# Mutating a minibinder against a WYL domain-containing protein

The target is a WYL domain-containing protein from Labilithrix luteola.

Target sequence: MVELARIRAAFVARFDYKDAMHADHQLFLDAIAQKRRLSVRFFSRKVNRELVLTCAPLDFGPLRGSSDGLDRYQFWNLEGKRKPLNVPVLEADIVKMTLLEETFDPAAIITWTFKPNAWHVKRDWAEFS

Starting minibinder: MSLRRYFRRFARILRRNPIEEAREYLSIFPPEEADEIIALYRRLRSSGRVSPEELDRRIYRSFYYFVRDPKFTVSEFKENIQ

In silico complex, binder last:
């Protein structure tokens, strides 16, 4: 009897997972480079619905503390205290990213002790690069 | 091939109504589960309560979770698209 695990493994092996980037990925990189805000529509598994967030882009890469090895877009919530500040989102959960005219100041966001080489995405954020 | 490209082909097939082709794209599932997923998709699509774009997003997310997380079950797959 062929087990589901074997069938699943054969199916999974057919795909290239290194290119799991959202269609708006370049826009996200541009926002980091230009220090511009985003409006992001995404599915939140925590509340089981789509949310819209005005945010600053932080990074794209593996999330610290997650064992699944999946890359996530990391956003900083700019809408105030009622929402989590750091919002990591899987590519598959992003509906749309929209580049906003408004900018942000990395120094106003990064109030923790910043460690060199913390980012997966390169940027010129002066002391926070 | 990428999972997103695979899903786009599957969604196109489901819109065109050839059930045999759709079953091939669901070969990861047991046959009765594949048929149930196809029936569920078509029911949700015809209901008018979920836009085609939203339903396609749900399907892609569900495949993404199922493929990437060995603990994600077929029951959760079906729940996630509803």
């Amino acid at each position: 009897m062929v087990e589901l695990a074997r069938i699943r493994a054969a199916f999974v092996a057919r795909f290239d997972y290194k290119d799991a980037m959202h269609a708006d990925h370049q826009l996200f990189l541009d926002a980091i480079a230009q220090k511009r805000r985003l409006s992001v529509r995404f599915f939140s598994r925590k509340v089981n619905r789509e949310l819209v967030l005005t945010c600053a882009p932080l990074d794209f890469g593996p999330l610290r503390g997650s064992s699944d090895g999946l890359d996530r877009y990391q956003f900083w919530n700019l809408e105030g205290k009622r929402k989590p500040l750091n919002v990591p989102v899987l590519e598959a959960d992003i509906v749309k990213m929209t580049l906003l005219e408004e900018t942000f100041d990395p120094a106003a966001i990064i109030t923790w002790t910043f460690k060199p080489n913390a980012w997966h995405v390169k940027r010129d954020w002066a002391e926070f690069s | 091939m990428s999972l997103r490209r695979y899903f786009r082909r599957f969604a196109r097939i489901l819109r065109r109504n050839p059930i045999e082709e759709a079953r091939e794209y669901l070969s990861i599932f047991p046959p009765e589960e594949a048929d149930e997923i196809i029936a569920l998709y078509r029911r949700l699509r015809s209901s008018g309560r979920v836009s085609p774009e939203e339903l396609d997003r749900r399907i892609y997310r569900s495949f993404y979770y199922f493929v990437r997380d060995p603990k994600f079950t077929v029951s959760e797959f079906k729940e996630n698209i509803q």

Every structure and outcome here is a computed prediction, and none comes from a binding experiment.

## Step 1: Y65F and P70L

The binder mutations Y65F and P70L give a poorer predicted binder than the starting design, which remains the template (the best design so far). Binder Y65, on helix 4, lies against target R45 and hydrogen-bonds to target D93, while loop residue P70 only grazes target R8. Phenylalanine lacks the hydroxyl for that bond, a possible cause, but the variant's placement is too uncertain to show new contacts.

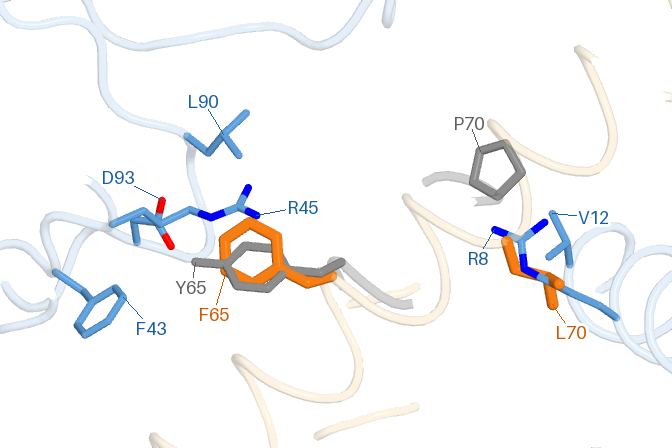
Y65F and P70L overlaid on the template's pose near target R8, R45 and D93, with old side chains gray, new ones orange and target residues blue. The close-ups each come from a single predicted structure, whose polar contacts are dashed; the text counts only contacts that most of the models share.

## Step 2: I28L and Y60F

With I28L and Y60F, the design is predicted to bind much worse. The binder's loop residue I28 rests on target R8 and F11, and its Y60 contacts target E91 and A92, hydrogen-bonding to E91. No reliable pose emerges, so either the relocated branch or the missing hydroxyl could be responsible.

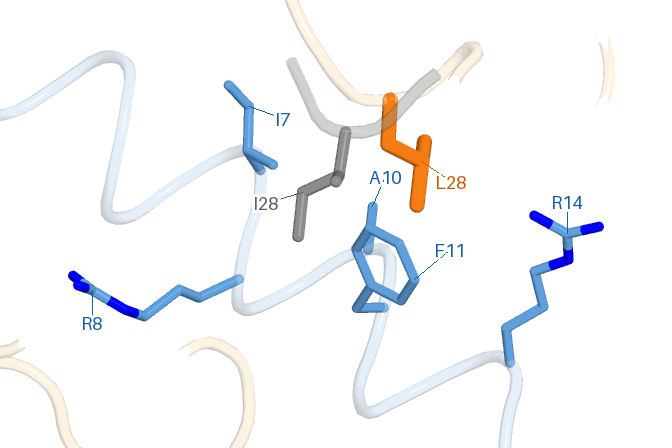
I28L near target I7, R8 and F11.

## Step 3: R61K and Y64W

R61K with Y64W comes out far behind in the prediction. On helix 4, binder R61 spans target F43, A92 and D93, and binder Y64 covers target L90 and A92. Lysine keeps the charge but loses the flat guanidinium group, and tryptophan needs more room. Both may fit badly, though the new arrangement is unresolved.

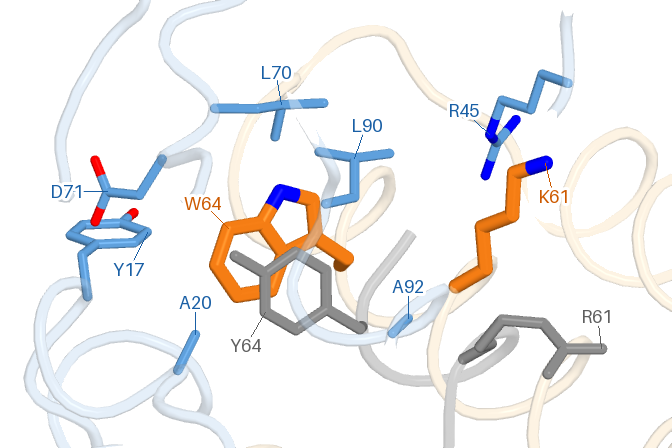
Y64W and R61K, with target R45, L90 and A92 among the residues drawn.

## Step 4: R57V and R61M

The predicted effect of R57V and R61M is negative. Binder R57 reaches target V95, which the shorter valine may fail to do. Methionine removes the positive charge beside target D93, although step 3 suggests that charge alone may not suffice. The model cannot place this variant with confidence.

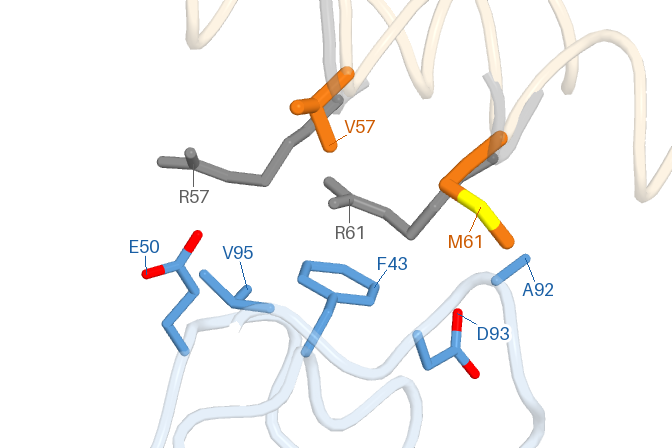
R57V and R61M overlaid on the template's pose near target F43, D93 and V95.

## Step 5: I28L and R57A

I28L paired with R57A is expected to reduce affinity. Alanine probably gives up the binder's reach to target V95, while leucine reshapes the contact with target R8 and F11. Leucine has now appeared in two unfavorable pairs, but without a trustworthy pose or a single mutant it cannot take the blame.

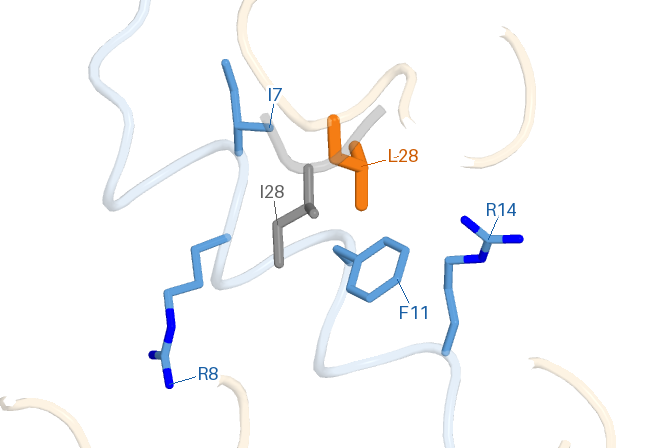
I28L overlaid on the template's pose near target R8 and F11.

## Step 6: L3F and R4V

L3F and R4V leave predicted binding about the same, and neither is kept. In helix 1, binder F3 retains leucine's contact with target F15, adds target Y17 and forms a backbone hydrogen bond with target D16. Binder V4 trades the salt bridge to target E91 for contact with target D19 and A20.

Binder M1 also gains a backbone bond to target R14, and binder F7 meets target F11 and F15. These gains may offset the lost bridge.

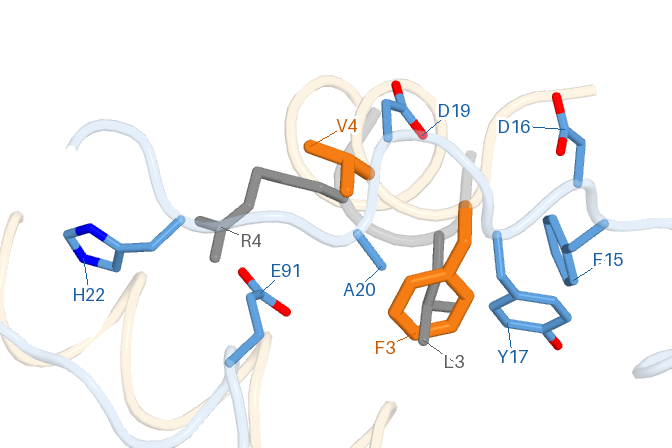
L3F and R4V near target F15, Y17, D19, A20 and E91.

## Step 7: Y6E and V67I

The design carrying Y6E and V67I is predicted to bind worse. Binder Y6 lies against target F11 and F15, a nonpolar surface ill suited to glutamate. Binder V67 nestles among target F11, V12 and Y17, its backbone bonded to target R8, and isoleucine might crowd it. With the pose uncertain, both explanations are inferences.

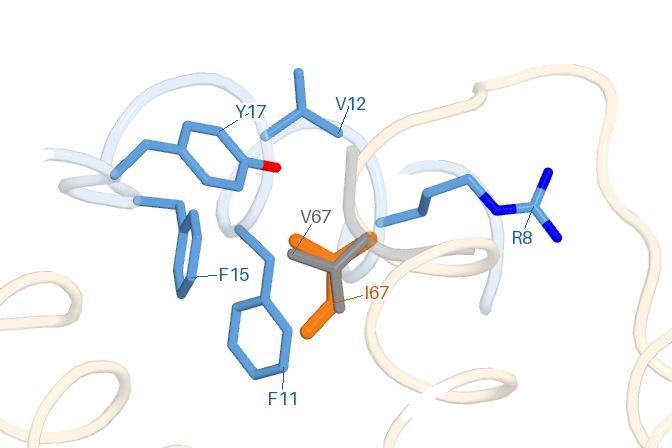
V67I among target R8, F11, V12 and Y17.

## Step 8: Y60R and R68Y

Y60R and R68Y together make a poorer predicted binder. Binder R68 contacts target Y17 and L70 and hydrogen-bonds to the Y17 backbone; a rigid ring may be awkward there. At binder position 60, arginine could in principle pair with target E91, but it sacrifices the ring covering E91 and A92. No dependable pose settles the matter.

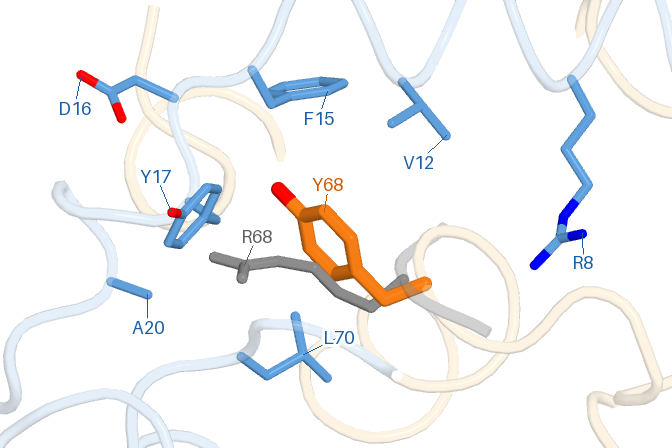
R68Y near target Y17, A20 and L70.

## Step 9: Y64M and R68K

Y64M with R68K comes out level in the prediction, so the template stands. Binder M64 keeps target A92 but loses L90. Binder K68 keeps target L70 but loses Y17, hydrogen bond included. Possibly in compensation, binder F63 meets target F11, binder R4 bonds to the backbone of target M21, and the backbone of binder P70 bonds to target R8.

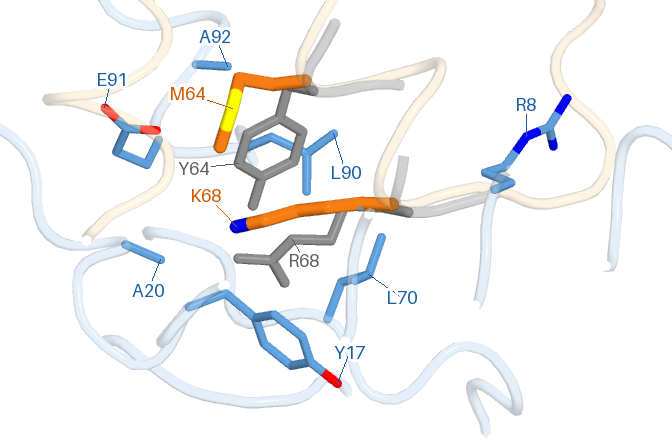
R68K and Y64M near target Y17, L70, L90 and A92.

## Step 10: R4E and Y65N

R4E and Y65N have a strongly negative predicted effect, leaving the binder's position in doubt. Binder R4's salt bridge to target E91 was expendable in step 6, but glutamate would put like charges together. Asparagine is probably too short to reproduce binder Y65's contacts with target R45 and D93.

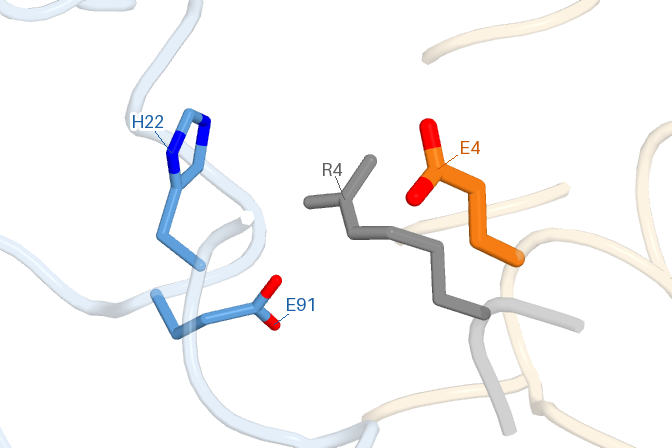
R4E near target H22 and E91.

## Step 11: E20D and I28V

E20D and I28V yield a better predicted binder, which becomes the template. Binder position 20, in helix 2, has no lasting target contact before or after. Binder V28 retains target R8 and F11 and adds I7, while binder F63 and F66 gain contact with target F11, and binder V67 with target F15. The smaller valine may let the surfaces settle closer, though E20D could contribute indirectly.

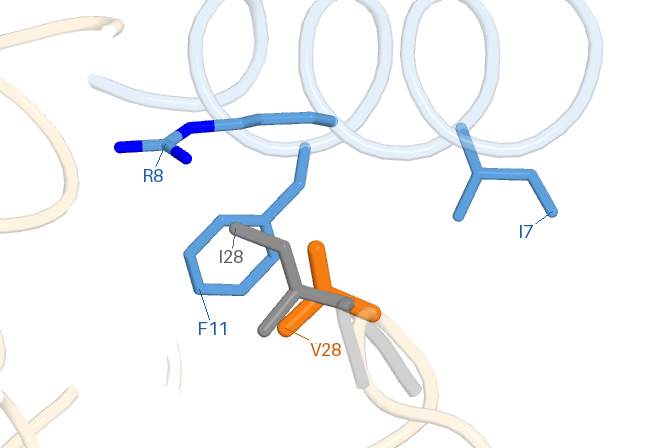
I28V beside target I7, R8 and F11.

## Step 12: V28W and F63S

V28W with F63S is expected to reduce affinity sharply. Both binder positions touch target F11 in the new template. Tryptophan may overfill valine's place beside target I7 and R8, while serine removes a nonpolar ring from helix 4. The variant has no credible pose to separate these effects.

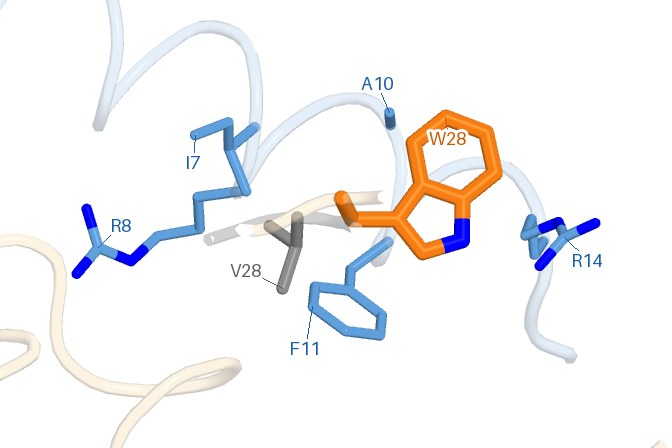
V28W near target I7, R8, F11 and R14.

## Step 13: Y6F and V28I

Y6F and V28I come out behind in the prediction. Binder F6 contacts target F11 and F15 just as tyrosine does. The restored binder I28 loses target I7, and binder D69 loses a backbone hydrogen bond to target R8. This fits a preference for valine at position 28, although the missing hydroxyl at position 6 may also count.

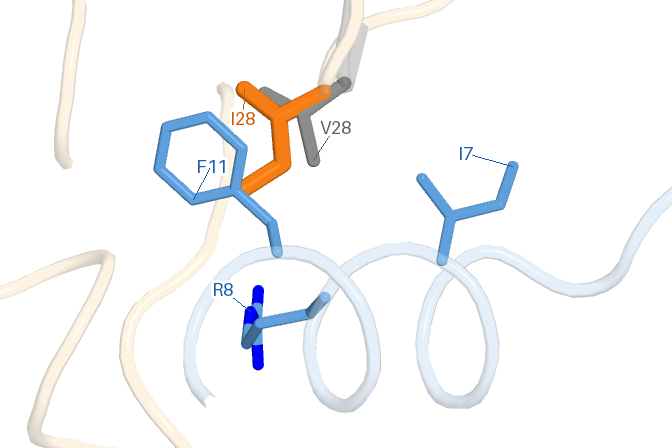
V28I beside target I7, R8 and F11.

## Step 14: I13L and E76S

Predicted binding is essentially unchanged by I13L and E76S, and the pair is set aside. These binder positions, in helices 1 and 5, make no persistent target contact in either form. Target R8 loses its contact with binder V28 and its bond to the binder P70 backbone, at no evident cost.

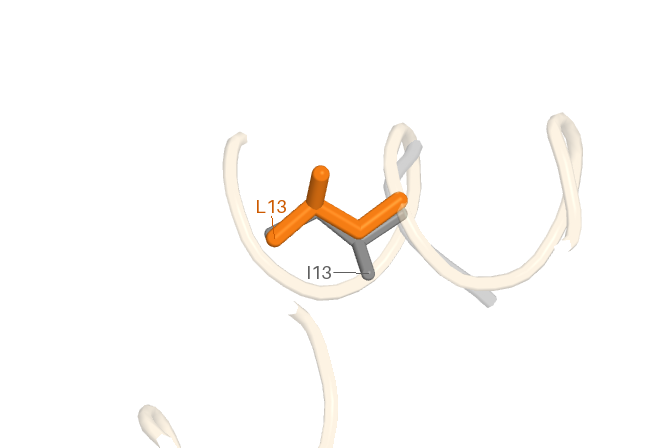
I13L, with no target residue close enough to be drawn.

## Step 15: S2E and Y6A

S2E and Y6A produce a far poorer predicted binder, with no well-defined pose. Binder S2 brushes target F15, D16 and D19, so glutamate would bring negative charge toward the aspartates. Alanine at binder position 6 strips the ring from target F11 and F15. Either change could loosen the binder's N-terminal end.

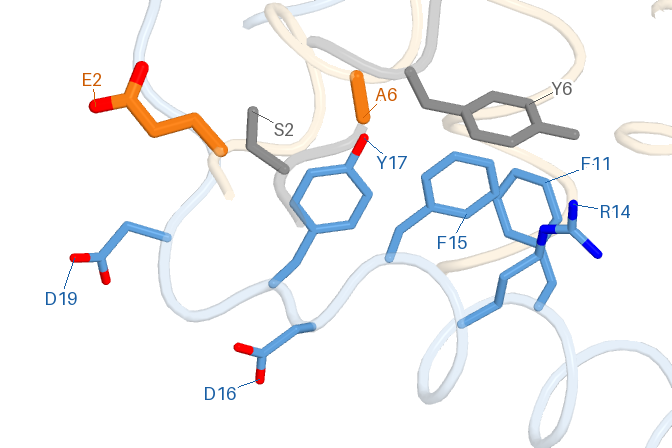
S2E and Y6A near target F11, F15, D16 and D19.

## Step 16: Y6P and R57K

Y6P combined with R57K is predicted to bind much worse. Proline removes the same aromatic contacts and may distort helix 1. In this template, binder R57 touches target V95 and forms a salt bridge with target E50, which lysine might reproduce imperfectly. The new contacts cannot be read reliably.

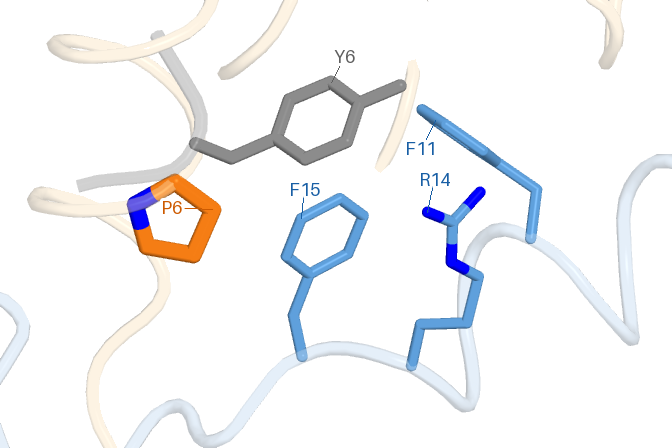
Y6P overlaid on the template's pose near target F11, R14 and F15.

## Step 17: Y60R and F66Q

For Y60R and F66Q, the predicted effect is large and negative. Arginine again displaces the tyrosine that meets target E91 and A92. Binder F66 lies against target R8 and F11; glutamine could keep its backbone bond to R8 but offers less nonpolar surface. The pose is too doubtful to say which matters more.

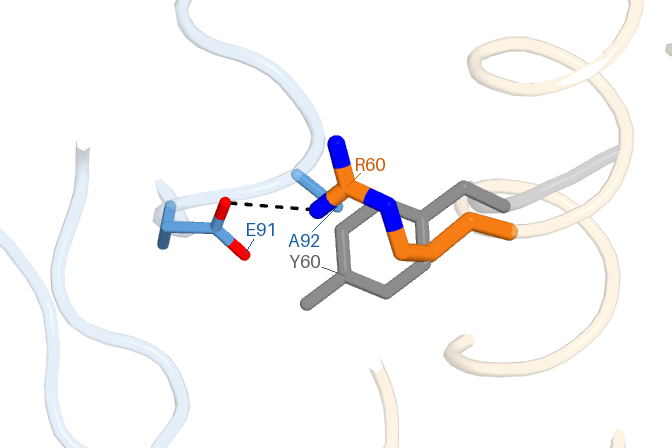
Y60R beside target E91 and A92.

## Step 18: R68V and E76S

R68V and E76S come out far ahead in the prediction, and both are kept. Binder V68 contacts target Y17 and L70, as arginine does in the template, and binder position 76 stays out of steady contact. Binder V28 loses target R8 and binder V67 loses target F15, so the contacts do not explain the gain.

A compact nonpolar side chain may suit Y17 and L70 better than a flexible charged one. The neutral result with E76S in step 14 points toward R68V, but neither mutation is tested alone.

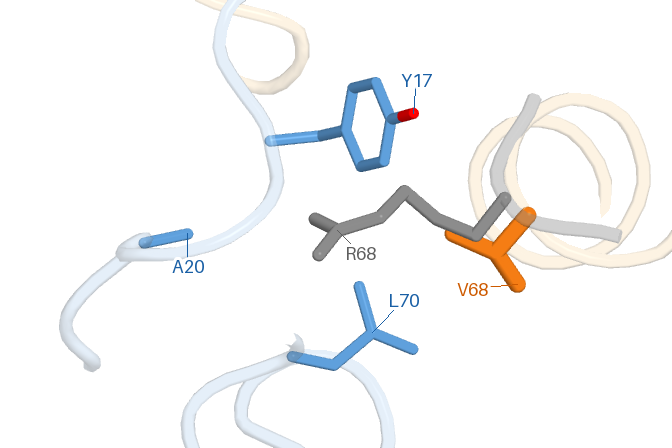
R68V beside target Y17, A20 and L70.

## The resulting design

The best design overall carries E20D, I28V, R68V and E76S. It is predicted to bind far better than the start, with a confidently modelled interface.

Final minibinder: MSLRRYFRRFARILRRNPIDEAREYLSVFPPEEADEIIALYRRLRSSGRVSPEELDRRIYRSFYYFVVDPKFTVSSFKENIQ

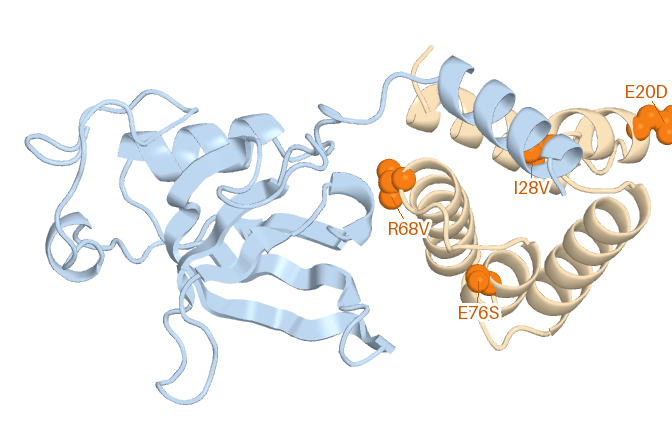
The final complex, with the target pale blue, the binder pale orange and side chains that differ from the start as orange spheres.

## What this target wants

The predictions favor nonpolar cover for the target surface formed by I7, F11, V12, F15, Y17 and L70. The binder supplies it with L3, the rings of Y6, F63 and F66, and compact valines at 28, 67 and 68. Backbone hydrogen bonds frame this patch, from binder M1 and L3 to target D16 and from binder F66, D69, P70 and F72 to target R8.

On the more charged side, the models favor binder tyrosines at 60 and 65, hydrogen-bonded to target E91 and D93, and arginines at 57 and 61, reaching target V95, F43 and D93. Binder D69 pairs with target R45. Binder positions 3, 4 and 64 appear to allow some variation.

The predictions discourage anything larger than valine at binder position 28, loss of the rings at 6, 60, 63, 65 or 66, and acidic residues at 2 or 4, near the target's own carboxylates. Because every mutation comes with a partner, each of these preferences remains an inference.